Scientist: The target is a winged helix-turn-helix domain-containing protein from Parabacteroides, and the binder is a minibinder of 68 residues.

Target: MLPKTKKGYDITELIFQIRKLLQQPEKQTVAMWTIDTYQVDTTKHLLICPDKKIEKLSPKEFLVLQKLYSNKKQVVTRKQLLEEIWGNDLSEESLNNIISQLRKKFTQDKCISIQTYPCIGYQLDF

Starting binder: SLAKEMAAIRRNYERNVRVAYRIFDDLFRNADKYGYSYSRLERVKNKTLRMLRKQFLEQVAAAEAAAQ

Structure prediction before any mutation:
């Protein structure tokens, strides 16, 4: 939290605050997910295909996949995805592009689908 | 003047937002090297951006109040 008497960060103060936030403890997470015939390494952010090829997941791809996976068989709304993963992010990557990229990565297994619910959101099925 | 002060406040905020995005772009590209999960980086990035916006709004309010 910024002191009330200071007028904005200089760059050094900003870097210090970011470092301080990064030092906070993180809860333990599951190291590996299984999505039917695919596997996801959640520490290295790798998608392991049925043919054993490995693809790197971008930050947005991983975070969207994580949200869909945690809520599998349930619709995750566009609002929820945008608020939690994009927030105030000025990134040019759109949610539509990320969904398209994820669909392309799961083509080796026809049981895996990311269903679009028009005007509502997306659901991961497998 | 109020206008000059407001412009300075906005310039500082916009610079800090740009610097924050550059820092997090590097952190995400090198997350494995630094040992950070994407979830941690995303949470810290969002908190950083919220802190910067809160500071900006507080500075604007203070400048307007001082000009009254």
């Amino acid at each position: 939290m910024l002191p009330k008497t200071k007028k904005g960060y200089d760059i050094t103060e900003l870097i210090f605050q970011i470092r301080k936030l990064l030092q906070q403890p993180e809860k333990q997470t599951v190291a590996m997910w299984t999505i039917d015939t695919y596997q996801v390494d959640t520490t290295k952010h790798l998608l392991i295909c049925p043919d054993k090829k490995i693809e790197k997941l971008s930050p947005k791809e991983f975070l969207v996949l994580q949200k869909l996976y945690s809520n599998k068989k349930q619709v995750v709304t566009r609002k929820q995805l945008l608020e939690e993963i994009w927030g105030n992010d000025l990134s040019e990557e759109s949610l539509n592009n990320i969904i398209s990229q994820l669909r392309k990565k799961f083509t080796q297994d026809k049981c895996i689908s990311i269903q679009t619910y028009p005007c509502i959101g997306y659901q991961l099925d497998f | 003047s109020l206008a000059k002060e407001m412009a300075a406040i906005r310039r500082n905020y916009e610079r800090n937002v740009r610097v924050a995005y550059r820092i997090f772009d590097d952190l995400f590209r090198n997350a494995d090297k630094y040992g950070y999960s994407y979830s941690r980086l995303e949470r810290v990035k969002n908190k950083t951006l919220r802190m910067l916006r809160k500071q900006f709004l507080e500075q604007v309010a203070a400048a307007e109040a001082a000009a009254q």

Colleague: Nothing here has been tested at the bench: the structures are computed, and every statement about binding is a model's prediction.

Scientist: Take Y38P first. Y38 sits in the binder's helix 2, where its backbone H-bonds to the target's H45 and its ring packs against H45, P59, F62 and L63. What does proline do there?

Colleague: The mutant is expected to be a weaker binder, so the starting design remains the best design so far. The pose shifts and P38 keeps no steady contact with the target. Binder residues F28, D32 and S39 also lose their contacts with P59, K56 and Q66. Proline's small side chain probably can't replace the broad tyrosine ring.

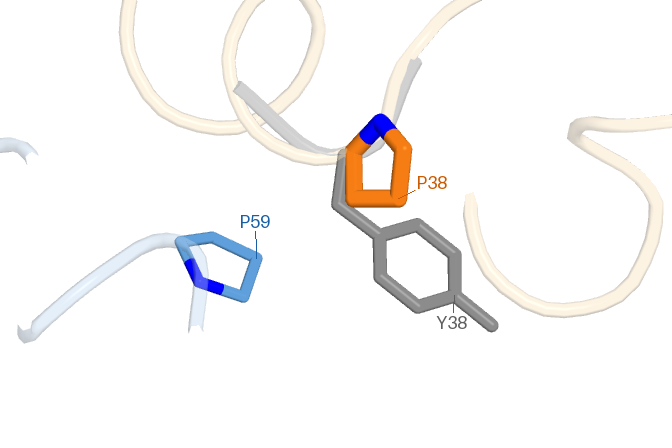
Y38P with the old side chain in gray, the new one in orange and the target's P59 in blue, the old binder laid onto the new pose. These views use one predicted model apiece and draw its polar contacts as dashes; some don't hold up in repeat predictions, and the text doesn't count them.

Scientist: Next, a mutant with V44A, K54R and Q59S, all in helix 2. V44 packs on the target's L21 and L22, K54 has no steady contact, and Q59 only grazes K7 and G8.

Colleague: It is expected to bind about as well as its parent, and the best design so far doesn't change. A44 still packs on L22 but no longer on L21, R54 remains without a steady contact, and S59 H-bonds to the backbone of the target's K6. Binder residues A8, I9 and N12 pick up contacts with K7. Perhaps these gains offset the smaller side chain at 44, though the mutations can't be separated.

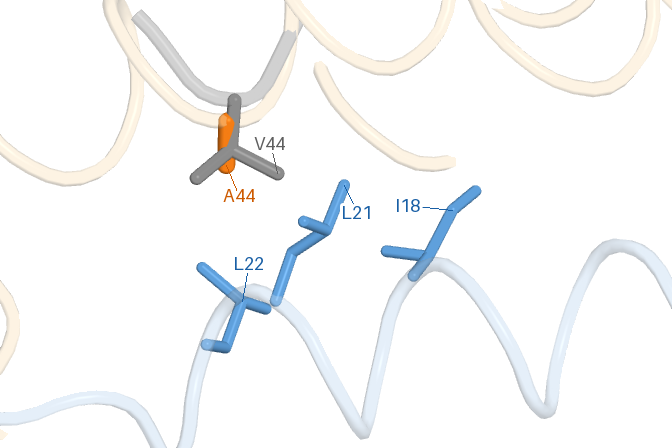
V44A beside the target's I18, L21 and L22.

Scientist: Now Y38N, R40H and K45N together, again in helix 2. Y38 has the contacts we've covered. R40 forms a salt bridge with the target's E26, packs on E26 and L22, and H-bonds to the backbone of L22 and Q24. K45 pairs with D89 but lies near K60, which has the same charge.

Colleague: This mutant is expected to be a weaker binder, and none of its mutations is carried forward. The model doesn't settle on a pose, so the new contacts can't be read. Losing the tyrosine ring and two positive charges may all matter, but nothing here tells us which mutation does the harm.

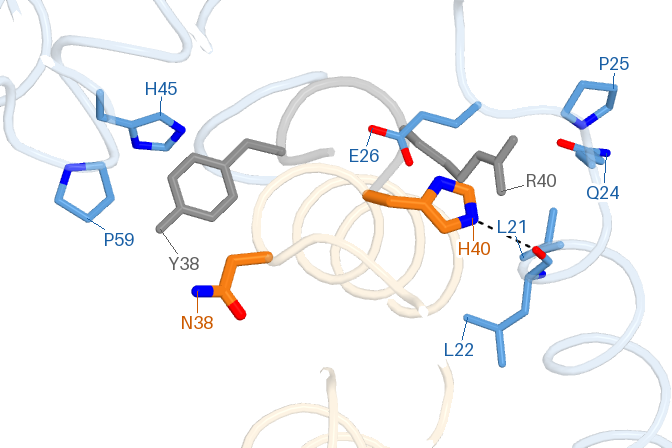
Y38N and R40H near the target's L21, L22, Q24, P25, E26, H45 and P59.

Scientist: What about V19T? V19 is in helix 1 and packs on the target's I11 and L14.

Colleague: No real change: T19 is expected to make an equally good binder, and V19 stays in the best design so far. Threonine packs on the same two residues. It is close to valine in size, which likely explains why its added polarity costs so little.

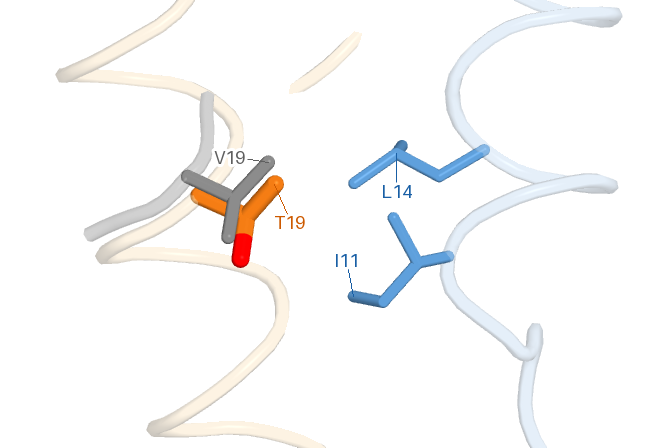
V19T beside the target's I11 and L14.

Scientist: The next mutant combines V19I in helix 1 with R40H and E42F in helix 2. V19 and R40 have the contacts already described, while E42 packs on the target's L63 and I85.

Colleague: With these three mutations, the design is expected to be a stronger binder, and all three are carried forward. I19 still packs on I11 and L14. H40 gives up the salt bridge but keeps its packing on L22 and E26 and an H-bond to the backbone of L22. F42 packs on L63, I85 and also E84. The larger hydrophobic side chains at 19 and 42 may help, but the gain belongs to the set.

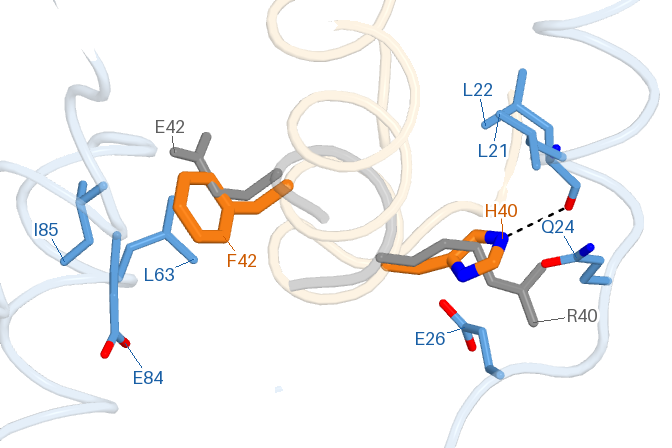
R40H and E42F near the target's L21, L22, Q24, E26, L63, E84 and I85.

Scientist: From there, consider L27F in helix 1, S37D in the loop and L52A in helix 2. L27 packs on the target's L22, S37 H-bonds to E26 through both side chain and backbone, and L52 packs on Y9 and L14.

Colleague: The combination is expected to be a much weaker binder, so the best design so far keeps L27, S37 and L52. No reliable pose emerges, and the replacement contacts stay unknown. One plausible problem is D37, which would put a negative charge near the target's E26; another is the loss of bulk at 52. The blame can't be divided.

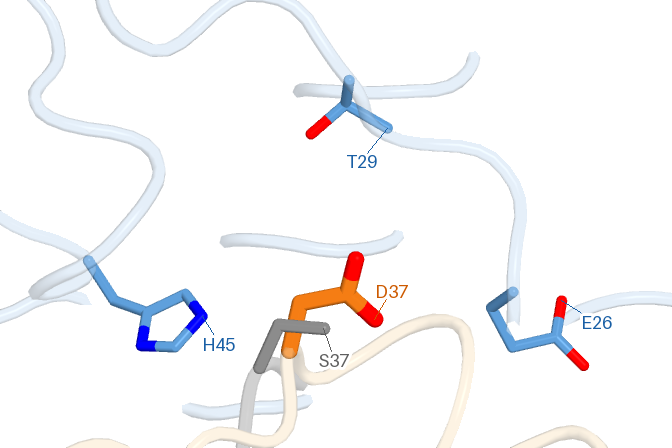
S37D near the target's E26, T29 and H45.

Scientist: Then F42D, which revisits helix 2. F42 now packs on the target's L63, E84 and I85.

Colleague: D42 is expected to make a stronger binder, and it is carried forward. Yet it packs only on L63, so the visible contacts shrink. They don't explain the improvement, and it would be a guess to say more.

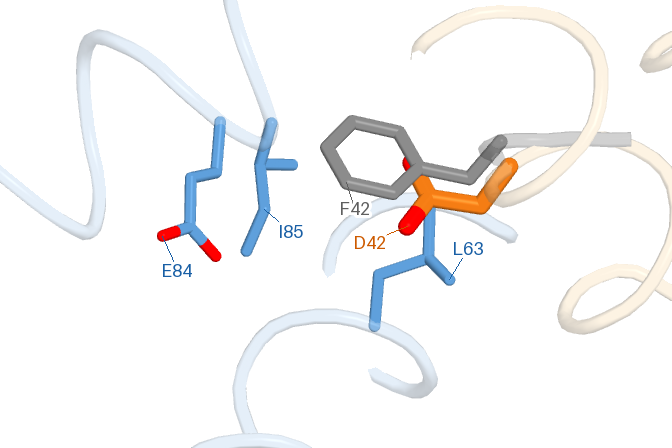
F42D beside the target's L63, E84 and I85.

Scientist: Back to position 38, with Y38L. In this design, tyrosine's backbone H-bonds to the target's H45 and its ring packs on H45, P59 and F62.

Colleague: The prediction drops sharply: the leucine mutant is expected to be a much weaker binder, and Y38 stays. L38 still packs on all three residues, but the backbone H-bond to H45 is gone. That loss may be what hurts, since the hydrophobic packing survives.

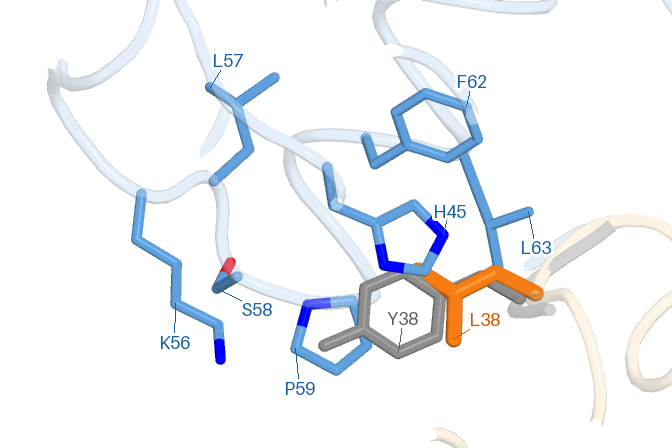
Y38L among the target's H45, K56, L57, S58, P59, F62 and L63.

Scientist: Now F24R in helix 1. F24 packs on the target's I18.

Colleague: Arginine is expected to make a stronger binder here, so R24 joins the best design so far. It H-bonds to the backbone of the target's I85, although it also lies near the like-charged K60. Around it, the binder's Y21 now H-bonds to the backbone of E83 and packs on W86, while D25 forms a salt bridge with K60. The new polar contacts probably outweigh the lost packing on I18.

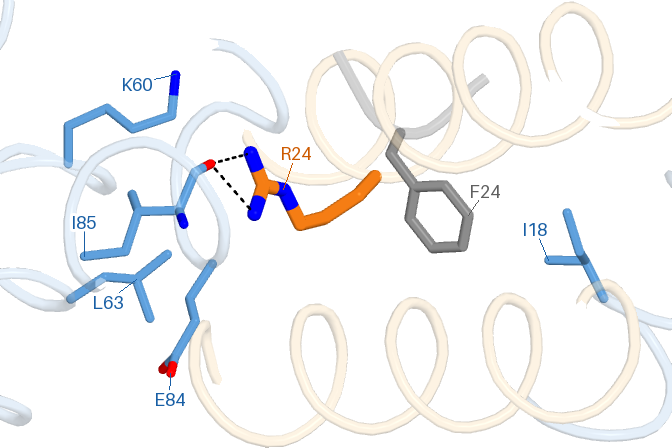
F24R near the target's I18, K60, L63, E84 and I85.

Scientist: Try Y38I, then. The tyrosine still has its backbone H-bond to the target's H45 and its packing on H45, P59 and F62.

Colleague: Isoleucine is expected to bind about equally well, which leaves Y38 in place. I38 keeps the backbone H-bond and all of that packing, and adds L63. So an aromatic ring doesn't seem essential here, provided a bulky hydrophobic side chain and the backbone contact both remain.

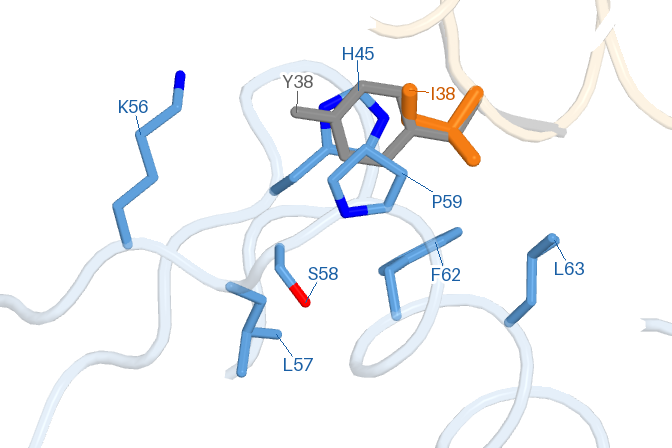
Y38I among the target's H45, K56, L57, S58, P59, F62 and L63.

Scientist: Y21E is next, in helix 1. Y21 H-bonds to the backbone of the target's E83 and packs on W86 and G87.

Colleague: Glutamate is expected to make a much weaker binder, and Y21 remains. E21 only brushes N88 and D89. Nearby, the binder's R24 loses its H-bond to the backbone of I85, and D25 loses its salt bridge with K60. The missing aromatic ring is a likely cause, perhaps made worse by adding negative charge near an acidic stretch of the target.

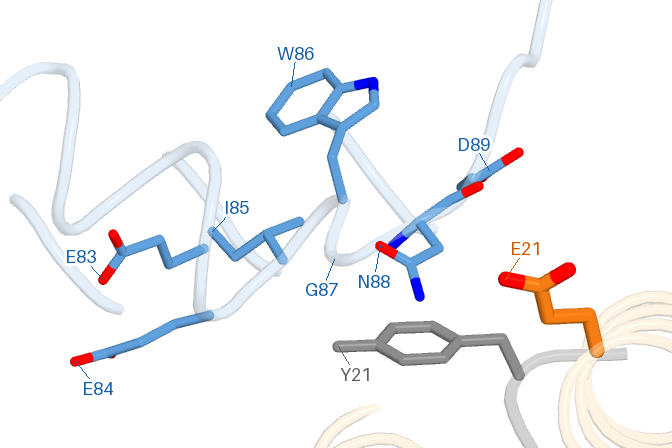
Y21E near the target's E83, E84, I85, W86, G87, N88 and D89.

Scientist: The following mutant has D25K and F28Y in helix 1, plus R43G in helix 2. D25 forms a salt bridge with the target's K60, F28 packs on P59 and L63, and R43 packs on K27.

Colleague: All three together are expected to give a much weaker binder, and none is kept. The modelled pose is too uncertain to show what the new residues touch. K25 would face K60 with the same charge, a reasonable suspect, but the other two mutations could contribute.

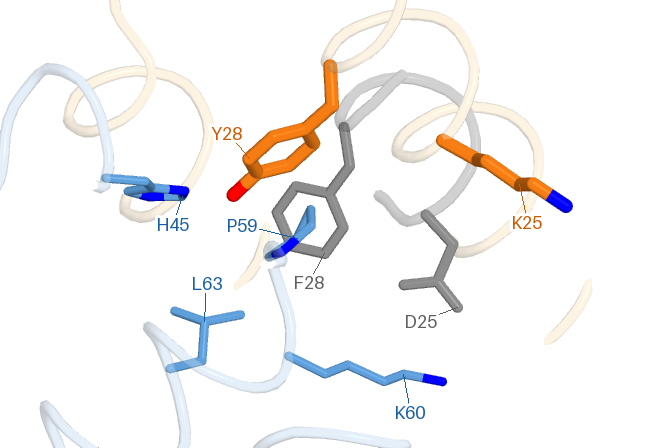
D25K and F28Y near the target's H45, P59, K60 and L63.

Scientist: What of Y38F, Q55A and Q59N, all in helix 2? Y38 has its usual contacts with the target's H45, P59 and F62. Q55 packs on G8 and Y9 and H-bonds to the backbone of Y9, and Q59 H-bonds to the backbone of K6.

Colleague: This one is expected to be a stronger binder, and all three mutations enter the best design so far. F38 keeps both the packing and the backbone H-bond to H45. A55 packs only on Y9, and N59 lies loosely against K6, K7 and G8. Phenylalanine preserves the aromatic ring, but the contacts don't show where the gain comes from, or which mutation brings it.

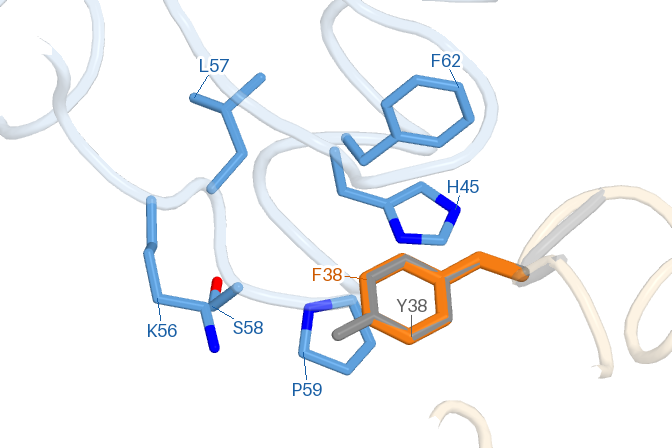
Y38F among the target's H45, K56, L57, S58, P59 and F62.

Scientist: Now R24Y in helix 1 with F38P and K47E in helix 2. R24 H-bonds to the backbone of the target's I85, near K60. F38 has the contacts just described, and K47 packs on L21 and H-bonds to Q24.

Colleague: A much weaker binder is expected, and the parent stays. The pose shifts: Y24 packs on I18, P38 on K44 and H45, and E47 on L21 alone. Position 38 loses its backbone H-bond and its packing on P59 and F62, which probably contributes, but the effect isn't isolated.

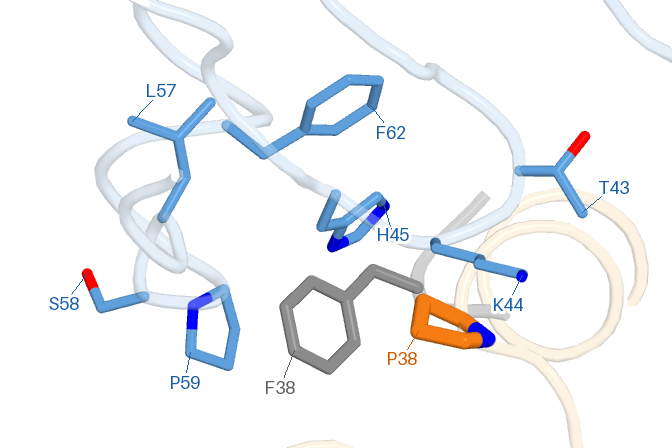
F38P near the target's T43, K44, H45, L57, S58, P59 and F62.

Scientist: N16Q keeps the same chemical group on a longer side chain. N16, in helix 1, H-bonds to the backbone of the target's Y9 and packs on L14.

Colleague: Even so, the mutant is expected to be a much weaker binder, and N16 stays. Q16 still H-bonds to the backbone of Y9 but packs on Y9 instead of L14. The binder's N12 also loses its contacts with K7, G8 and Y9. The extra length probably disturbs a close fit.

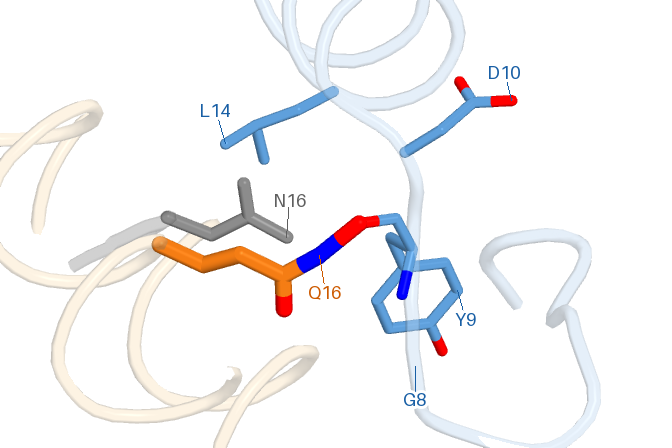
N16Q near the target's G8, Y9, D10 and L14.

Scientist: And N59Y, towards the end of helix 2? N59 makes only light contact with the target's K6, K7 and G8.

Colleague: Tyrosine is expected to leave binding about the same, so N59 is retained. Y59 packs more firmly on those three residues, but the extra contact earns no predicted gain. The contacts alone don't say why.

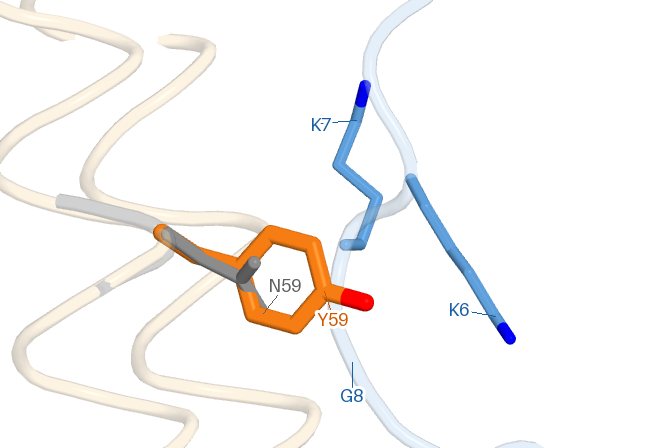
N59Y beside the target's K6, K7 and G8.

Scientist: Y21R puts a positive charge where glutamate put a negative one. Y21 still H-bonds to the backbone of the target's E83 and packs on W86 and G87.

Colleague: It too is expected to be a much weaker binder, and Y21 is kept. R21 packs on D89 and H-bonds to the backbone of N88, while the binder's R24 turns to a salt bridge with D89 and D25 loses K60. Since both charges fail, the missing aromatic ring looks like the common cause.

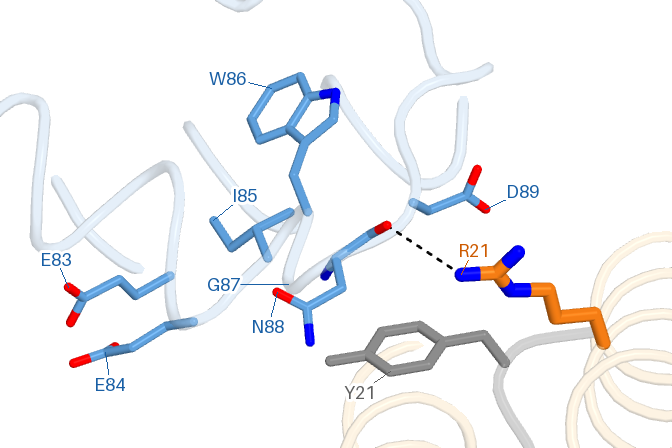
Y21R near the target's E83, E84, I85, W86, G87, N88 and D89.

Scientist: And Y21D, with a shorter acid in the same place and the same tyrosine contacts at stake?

Colleague: Aspartate is expected to make a much weaker binder as well, so Y21 stays. D21 barely reaches N88, and R24 and D25 again lose their contacts with I85 and K60. A small, charged side chain probably can't stand in for tyrosine's ring.

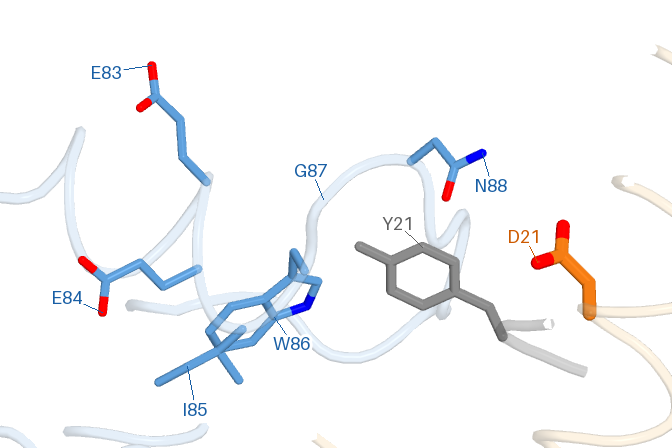
Y21D near the target's E83, E84, I85, W86, G87 and N88.

Scientist: Which design comes out on top overall?

Colleague: The one that gained Y38F, Q55A and Q59N. Relative to the start, it carries V19I, F24R, Y38F, R40H, E42D, Q55A and Q59N, and it is expected to be a much stronger binder. The model is confident in its pose.

Best design: SLAKEMAAIRRNYERNVRIAYRIRDDLFRNADKYGYSFSHLDRVKNKTLRMLRKAFLENVAAAEAAAQ

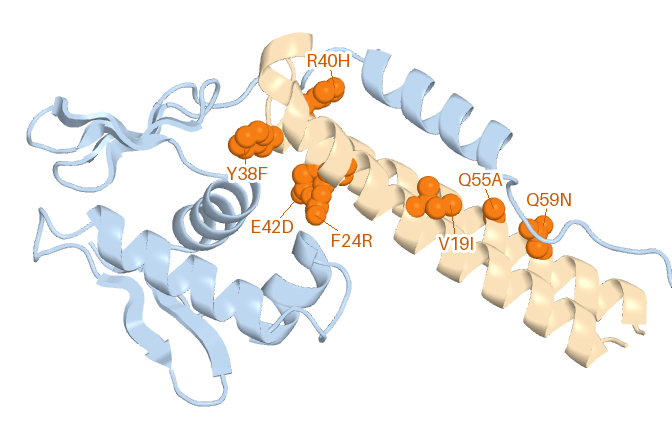
The whole complex, with the target in pale blue, the binder in pale orange and the side chains that differ from the start as orange spheres.

Scientist: So what does this target want from a binder?

Colleague: The predictions favor tyrosine at binder position 21, against the target's W86 and G87; glutamate, aspartate and arginine each fail there on their own. They favor asparagine at 16, beside Y9 and L14, where one extra carbon is costly.

At 38, they favor a bulky hydrophobic residue whose backbone still bonds to H45. Tyrosine and isoleucine rank about equally, and phenylalanine sits in the best design. Leucine packs well but loses that bond and ranks much lower. Proline is best avoided, and asparagine appears only in a losing combination.

Scientist: And the charged and greasy positions?

Colleague: Arginine at 24 is favored over phenylalanine, reaching the backbone of I85 while D25 pairs with K60. Aspartate at 42 is favored over phenylalanine, for reasons the contacts don't reveal. At 19, a side chain of valine's size suits I11 and L14; threonine does as well, and isoleucine arrives within a winning set.

Position 59 looks forgiving, so it is a poor place to seek large gains. More cautiously, keep L27, S37 and L52, and likewise D25, F28 and R43: changing either trio is predicted to be very costly, though no single residue is proven responsible. Above all, avoid trading the ring at 21 for charge, and don't assume that more contact means stronger predicted binding.